# Exploring a minibinder for pantothenate kinase

The target is pantothenate kinase from Actinomycetes.

Target sequence: MTAPPVVRLSPDGRELDSLLGPQVRLLGVSGSPGAGKSTLAAALALRLGGRVVPMDGFHYADVELRRRGLLARKGAPETFDAEGYAALLARVRERRAGEAPVVAPAFERDLEQPLAGAVAVPDEAHEETGLVVTEGNYLLLDEPRWAAVRTPLDAVWHVVVDEPLRRGRLLARHEAYGKSAADAAAWVASVDDPNAVLVEGVRHRADLVLDLTAWSPAGGSGLP

Starting binder: SSFFERLLRVAESYFGREEFERLFRPFLRRRTGAKSFDEFDEGDFDDFDELLRFFLAFLEFFAD

Folding the sequences together gives this model.
């Protein structure tokens, strides 16, 4: 019932160096498409000495989507192996020194499908923090399959960003990966926006909301 | 060496190594002159925060 606290990151993001409690080892980062989940997760992992497990590696392969009649629904909550994701996160949480590394899938863009065993987590257990950040759109959904994903997490933060910035990022990204401007706009309207409505509808379930609008992770020099 | 190696491991969560090098190398070459990751030296940046910012700009553009 109570709304989560909201923290606005400063332009340099210094708050990230101290915002995470010392007991948190497995952090979830949730947010709408284009809100900055990957950027924040990477910033945390690099500032604090951790690893990132994206949700996207748990997307079903096309063969399974076909069995389910879901090929036209790629990216929706029902197109992910939430059970496998929950099980992997539980293994990450319960792993002890000396046990075999946990390996996670990654999404392979050239194939547009998952590739098993692509990410070692943590691949260097001797690193001091042992922090793992997992990020994905659906970590806060309360339906049973996604609620199980949250169980092993110590906390889930939700990220937000000003709507024009979010939309601009999405359009630019779709175009960078080969969509025409018209196809990018259509995809945002038909896929990304409905997913954002769903995800923002459960924002109140987060432990913390981070507003990334003022955060300037890019320096003066941009991409070529 | 250890910061760039950590950066590469975070990048592996989002990209294959060859894809990452192809997409990120022009960015590094413009800033540092390096033609490959083997030529790259972390000291080419003023500090680790600058290198971090370049990588995060890349992620914001190419990853979600």
């Amino acid at each position: 019932m109570t709304a989560p606290p909201v923290v606005r990151l400063s332009p340099d993001g210094r708050e990230l160096d101290s915002l995470l409690g010392p007991q948190v080892r497995l952090l979830g980062v949730s947010g709408s498409p284009g809100a900055g989940k990957s950027t924040l997760a990477a910033a945390l992992a690099l500032r604090l000495g951790g690893r990132v497990v994206p949700m996207d590696g748990f997307h079903y392969a096309d063969v399974e989507l076909r069995r389910r009649g879901l090929l036209a629904r790629k990216g929706a909550p029902e197109t992910f192996d939430a059970e496998g994701y929950a099980a992997l996160l539980a293994r990450v949480r319960e792993r002890r020194a000396g046990e075999a590394p946990v390996v996670a899938p990654a999404f392979e863009r050239d194939l547009e499908q998952p590739l098993a065993g692509a990410v070692a987590v943590p691949d260097e257990a001797h690193e001091e923090t042992g922090l793992v950040v997992t990020e994905g759109n659906y970590l806060l959904l309360d339906e049973p399959r996604w609620a199980a994903v949250r169980t092993p997490l110590d906390a889930v933060w939700h990220v937000v960003v000003d709507e024009p910035l979010r939309r601009g990022r999405l359009l630019a990204r779709h175009e960078a990966y080969g969509k025409s401007a018209a196809d990018a706009a259509a995809w945002v309207a038909s896929v990304d926006d409905p997913n954002a409505v769903l995800v923002e509808g459960v924002r109140h379930r987060a432990d913390l909301v981070l507003d990334l609008t003022a955060w300037s992770p890019a320096g003066g020099s941009g991409l070529p | 060496s250890s910061f760039f190696e950590r950066l590469l491991r975070v990048a592996e969560s989002y990209f294959g190594r060859e894809e990452f090098e192809r997409l990120f190398r022009p960015f590094l070459r413009r800033r540092t002159g390096a033609k490959s990751f083997d030529e790259f030296d972390e000291g080419d940046f003023d500090d680790f925060d600058e290198l971090l910012r370049f990588f995060l700009a890349f992620l914001e553009f190419f990853a979600d």

All structures and mutation effects described here come from computational prediction, not measurement.

## D64S

Problem: The binder's last residue, D64, forms salt bridges with target K37 and R173 and hydrogen bonds with G34 and S38. What does serine do here?

Solution: Predicted binding is essentially unchanged, and the starting design remains the running best. S64 only grazes the site, suggesting that these salt bridges are dispensable.

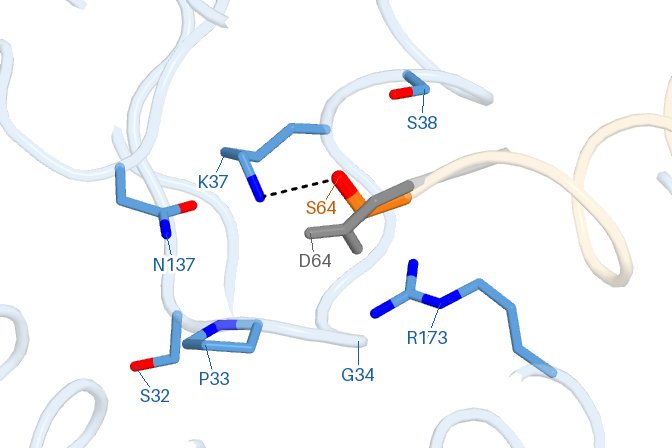
D64S near target K37, S38 and R173, with the old side chain gray, the new one orange and target residues blue. Here and below, any dashes link polar atoms that lie close in one sampled model; the text follows the consensus of the predictions, so the two can differ.

## S13W

Problem: In binder helix 1, S13 lies against target V52 and P54 and hydrogen-bonds to the V52 backbone. How does tryptophan compare?

Solution: It is predicted to diminish binding sharply and is dropped. No reliable binding pose emerges, probably because the indole cannot fit where serine sits.

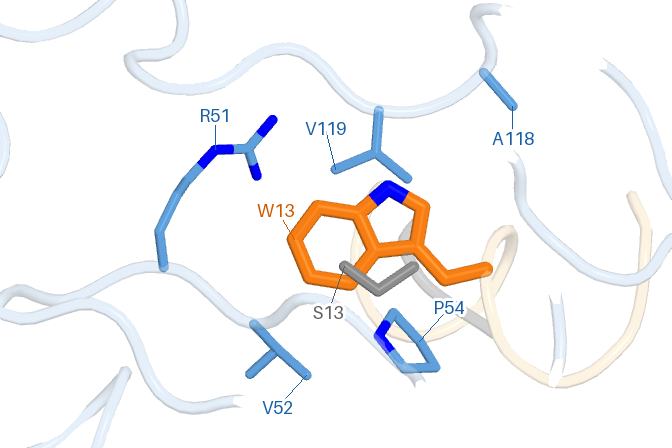
S13W beside target V52 and P54.

## Y14T

Problem: Binder Y14 rests on target S38, V52 and P54, hydrogen-bonding to E135 and, through its backbone, R109. What happens with threonine?

Solution: The variant is expected to be a weaker binder and is set aside. Its placement is uncertain. Threonine keeps a hydroxyl but likely lacks the ring's reach and packing surface.

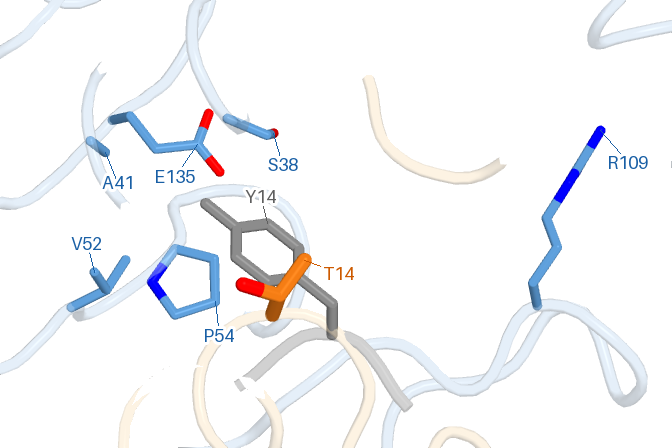
Y14T among target S38, V52, P54 and E135.

## F55V, F58I and F62I

Problem: In binder helix 3, F55 contacts target L46, F58 grazes target L223, and F62 meets target Y177. What if all three rings become branched aliphatic side chains?

Solution: Predicted binding is reduced, so the phenylalanines stay. I62 still holds target Y177, but V55 and I58 make no lasting target contact, and binder F27 and F61 lose target L223. Reduced hydrophobic packing may be responsible, though no single mutation can be blamed.

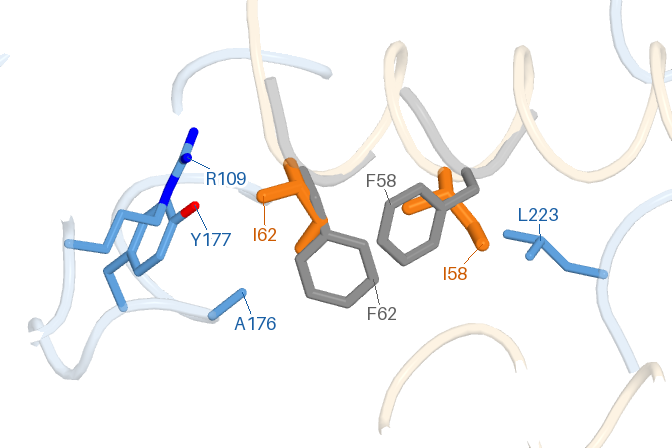
F62I and F58I with target A176, Y177 and L223.

## F3L

Problem: Near the start of binder helix 1, F3 leans on target L46. What is the effect of leucine?

Solution: The variant performs about the same in silico and is not adopted. L3 only brushes target L46, so the ring's contact seems to contribute little.

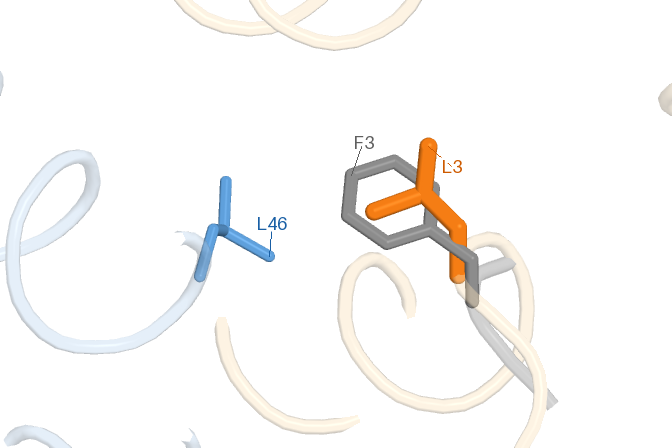
F3L next to target L46.

## L7R, F54N and E60L

Problem: Binder L7 and F54 lightly touch target L46 and S221, respectively, while E60 forms a salt bridge with target R169. How do these three mutations fare together?

Solution: The variant is predicted to bind far more weakly and is discarded. It has no dependable pose. Leucine cannot keep the salt bridge, and two polar replacements may disturb hydrophobic packing, but these effects cannot be separated.

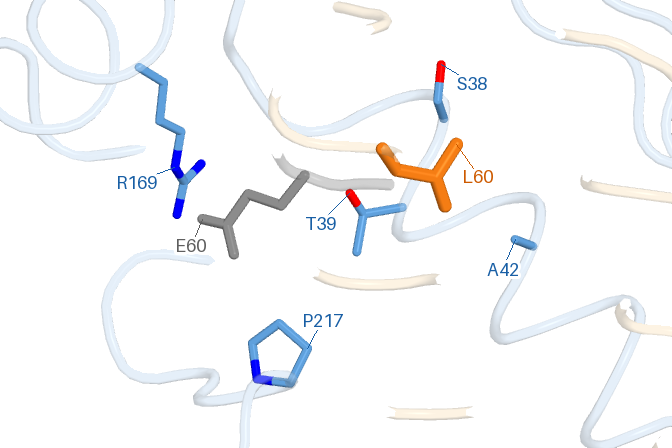
E60L near target T39 and R169, with the variant overlaid on the earlier design's pose.

## L7K

Problem: Binder L7, in helix 1, has only glancing contact with target L46. What happens when it alone becomes lysine?

Solution: Predicted binding is greatly reduced, and leucine stays. The binder cannot be placed with confidence. So faint a contact does not explain this; perhaps a charge here disrupts the binder's own core.

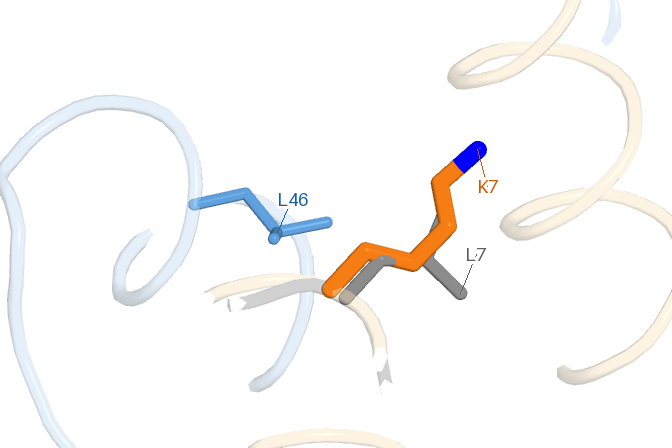
L7K near target L46.

## R9H, Y14H and E60D

Problem: Binder R9 lies against the like-charged target R51, Y14 hydrogen-bonds to target E135, and E60 pairs with target R169. What comes of shortening all three?

Solution: The variant underperforms in silico and is not kept. Its pose is unresolved. Any relief of repulsion may be outweighed by lost reach at positions 14 and 60.

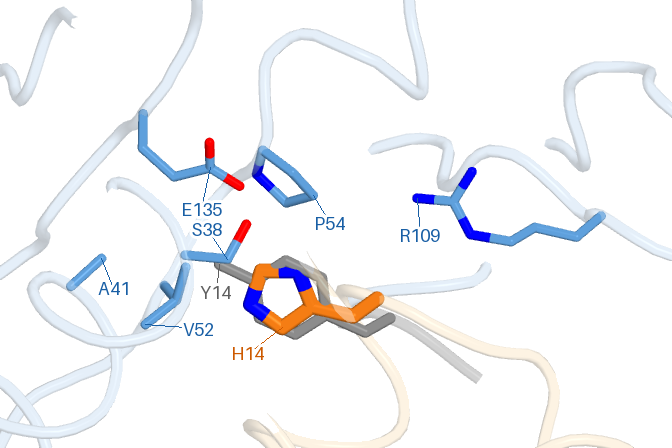
Y14H among target S38, V52, P54 and E135.

## L59M

Problem: In binder helix 3, L59 skims target S38, T39 and A42. How does methionine behave here?

Solution: L59M is predicted to boost binding, and this variant becomes the running best. M59 settles against all three residues, and the binder's E60 backbone gains a hydrogen bond to target T39. A flexible, unbranched chain probably follows this target helix more closely.

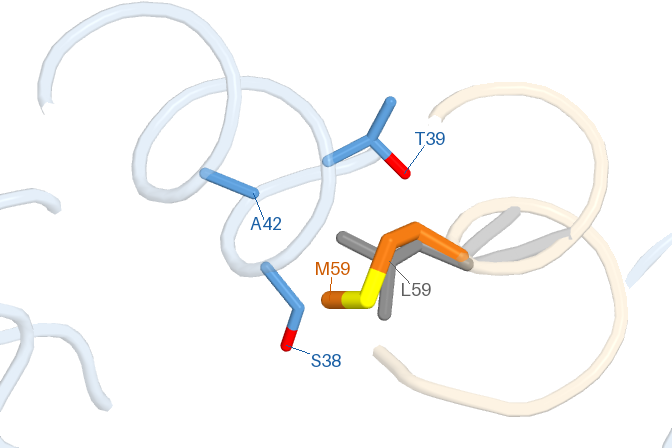
L59M beside target S38, T39 and A42.

## R53L, M59V and D64A

Problem: Binder R53 lines the target loop at P217–G219, M59 covers target S38, T39 and A42, and D64 pairs with target K37 and R173. What do smaller, nonpolar replacements do?

Solution: They are predicted to diminish binding, so the running best stands. L53 keeps only target P217, V59 loses target T39, and A64 forms no salt bridges. Since D64S is tolerated, the lost packing may matter more than the lost charge at 64.

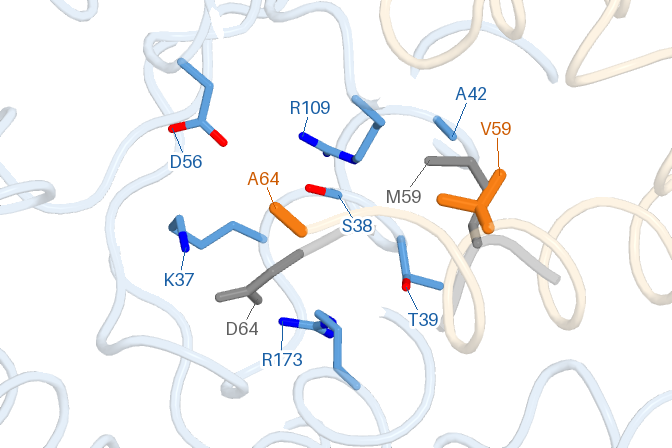
D64A and M59V with target K37, S38, A42 and R173.

## V10M

Problem: In binder helix 1, V10 sits against target A42 and L46. What follows from changing it to methionine?

Solution: The variant is predicted to bind more weakly, and valine is retained. M10 additionally reaches target V52, but binder S13 loses its packing there. Despite new contacts nearby, the longer chain may nudge the helix out of place.

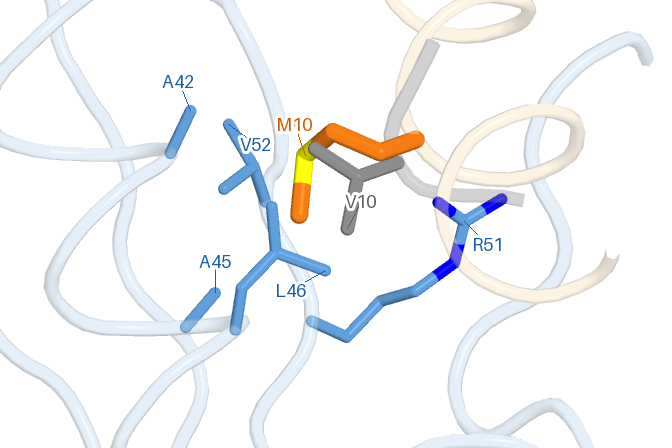
V10M near target A42, L46 and V52.

## R6N

Problem: Binder R6 lies along target L46 and hydrogen-bonds to its backbone. How does asparagine compare?

Solution: Predicted binding hardly moves, and the running best keeps R6. N6 scarcely reaches target L46, while binder F27 and F61 regain contacts with the target's tail. The hydrogen bond appears optional.

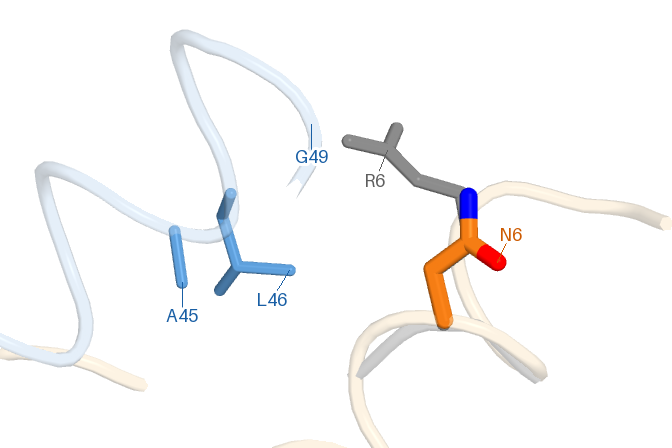
R6N beside target A45, L46 and G49.

## F55W

Problem: Binder F55 presses against target L46. What does a larger aromatic ring do?

Solution: This variant is expected to be a much weaker binder and is rejected. W55 makes no consistent target contact, and binder L56 loses target T39. Valine also loses contact at position 55, suggesting that the space suits phenylalanine's size.

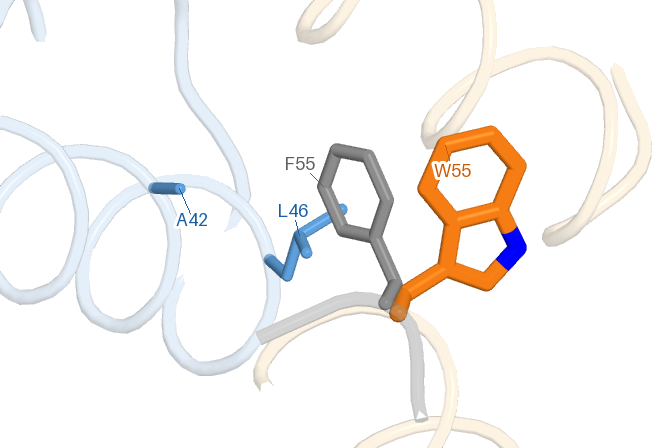
F55W near target A42 and L46.

## E12P

Problem: In binder helix 1, E12 loosely borders target R51, A106, A118 and V119. What is the effect of proline?

Solution: The variant underperforms badly in silico, so E12 remains. The contacts change too little to explain this. Proline lacks a backbone amide hydrogen and probably distorts the helix just before binder S13 and Y14.

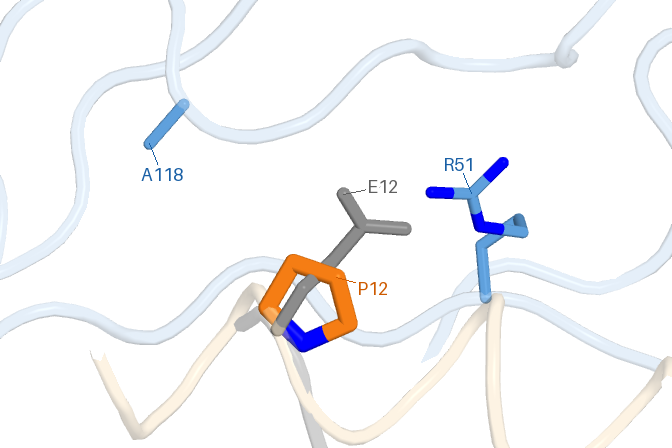
E12P with target R51 and A118.

## F61R

Problem: Near the end of binder helix 3, F61 contacts target A176. What happens with arginine?

Solution: The variant is predicted to bind more tightly and becomes the running best, carrying L59M and F61R. R61 trades that contact for a hydrogen bond to the backbone of target P224. Its long, polar side chain may help secure the target's tail.

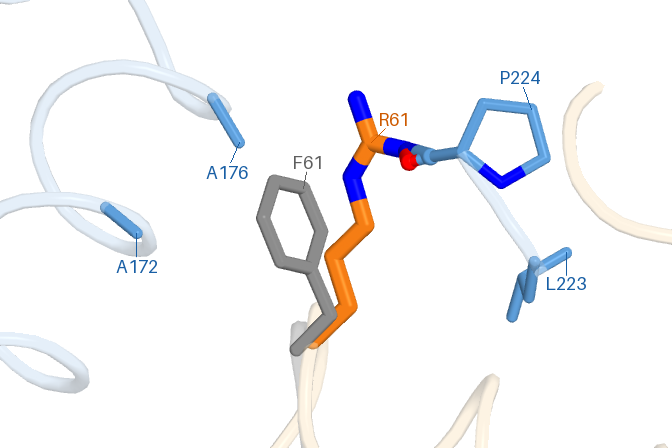
F61R near target A176, L223 and P224.

## L7V, F27L and L52E

Problem: Binder L7 grazes target L46, F27 in helix 2 touches target L223, and L52 in helix 3 meets target L46 and R47. How does this combination fare?

Solution: Predicted binding is improved, and all three mutations join the running best. E52 forms a salt bridge with target R47, L27 contacts target L223 and P224, and V7 still grazes target L46. Binder E12 also pairs with target R51. Better charge matching is a plausible cause, but no mutation is tested alone.

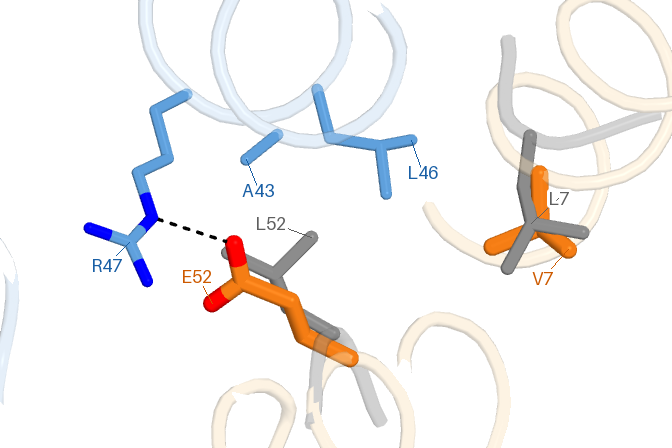
L52E and L7V with target A43, L46 and R47.

## The final design

The overall best carries L7V, F27L, L52E, L59M and F61R, and is predicted to bind far more tightly than the starting design.

Final binder: SSFFERVLRVAESYFGREEFERLFRPLLRRRTGAKSFDEFDEGDFDDFDELERFFLAFMERFAD

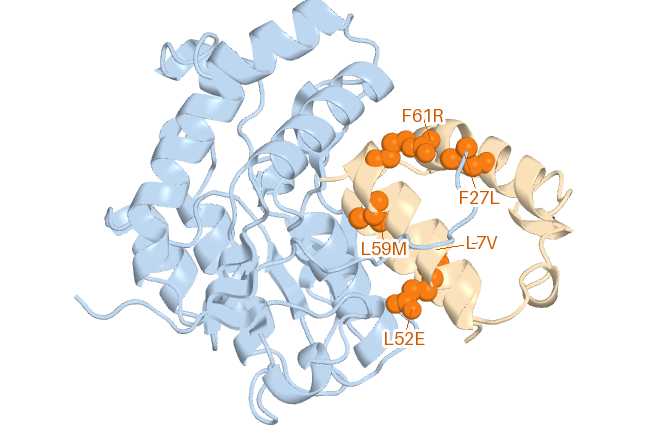
The final complex, with the target pale blue, the binder pale orange and side chains that differ from the start as orange spheres.

## What this target wants

In binder helix 1, the predictions favor compact V10 against target A42 and L46, small S13 at the target V52 backbone, and Y14 reaching target E135. In helix 3, they favor hydrophobic F55, L56 and especially M59 along the target helix from S38 to L46.

Around this patch, the preferred design places acidic E12, E52 and E60 opposite target R51, R47 and R169, although their separate contributions are unresolved. Binder R61 offers a favored hydrogen bond to the target's tail, while positions 3, 6 and 64 each tolerate the single replacement tried.

The predictions argue against extra bulk at binder positions 10, 13 and 55, a shorter side chain at 14, positive charge at 7 and proline at 12. They also disfavor trimming several helix 3 side chains at once.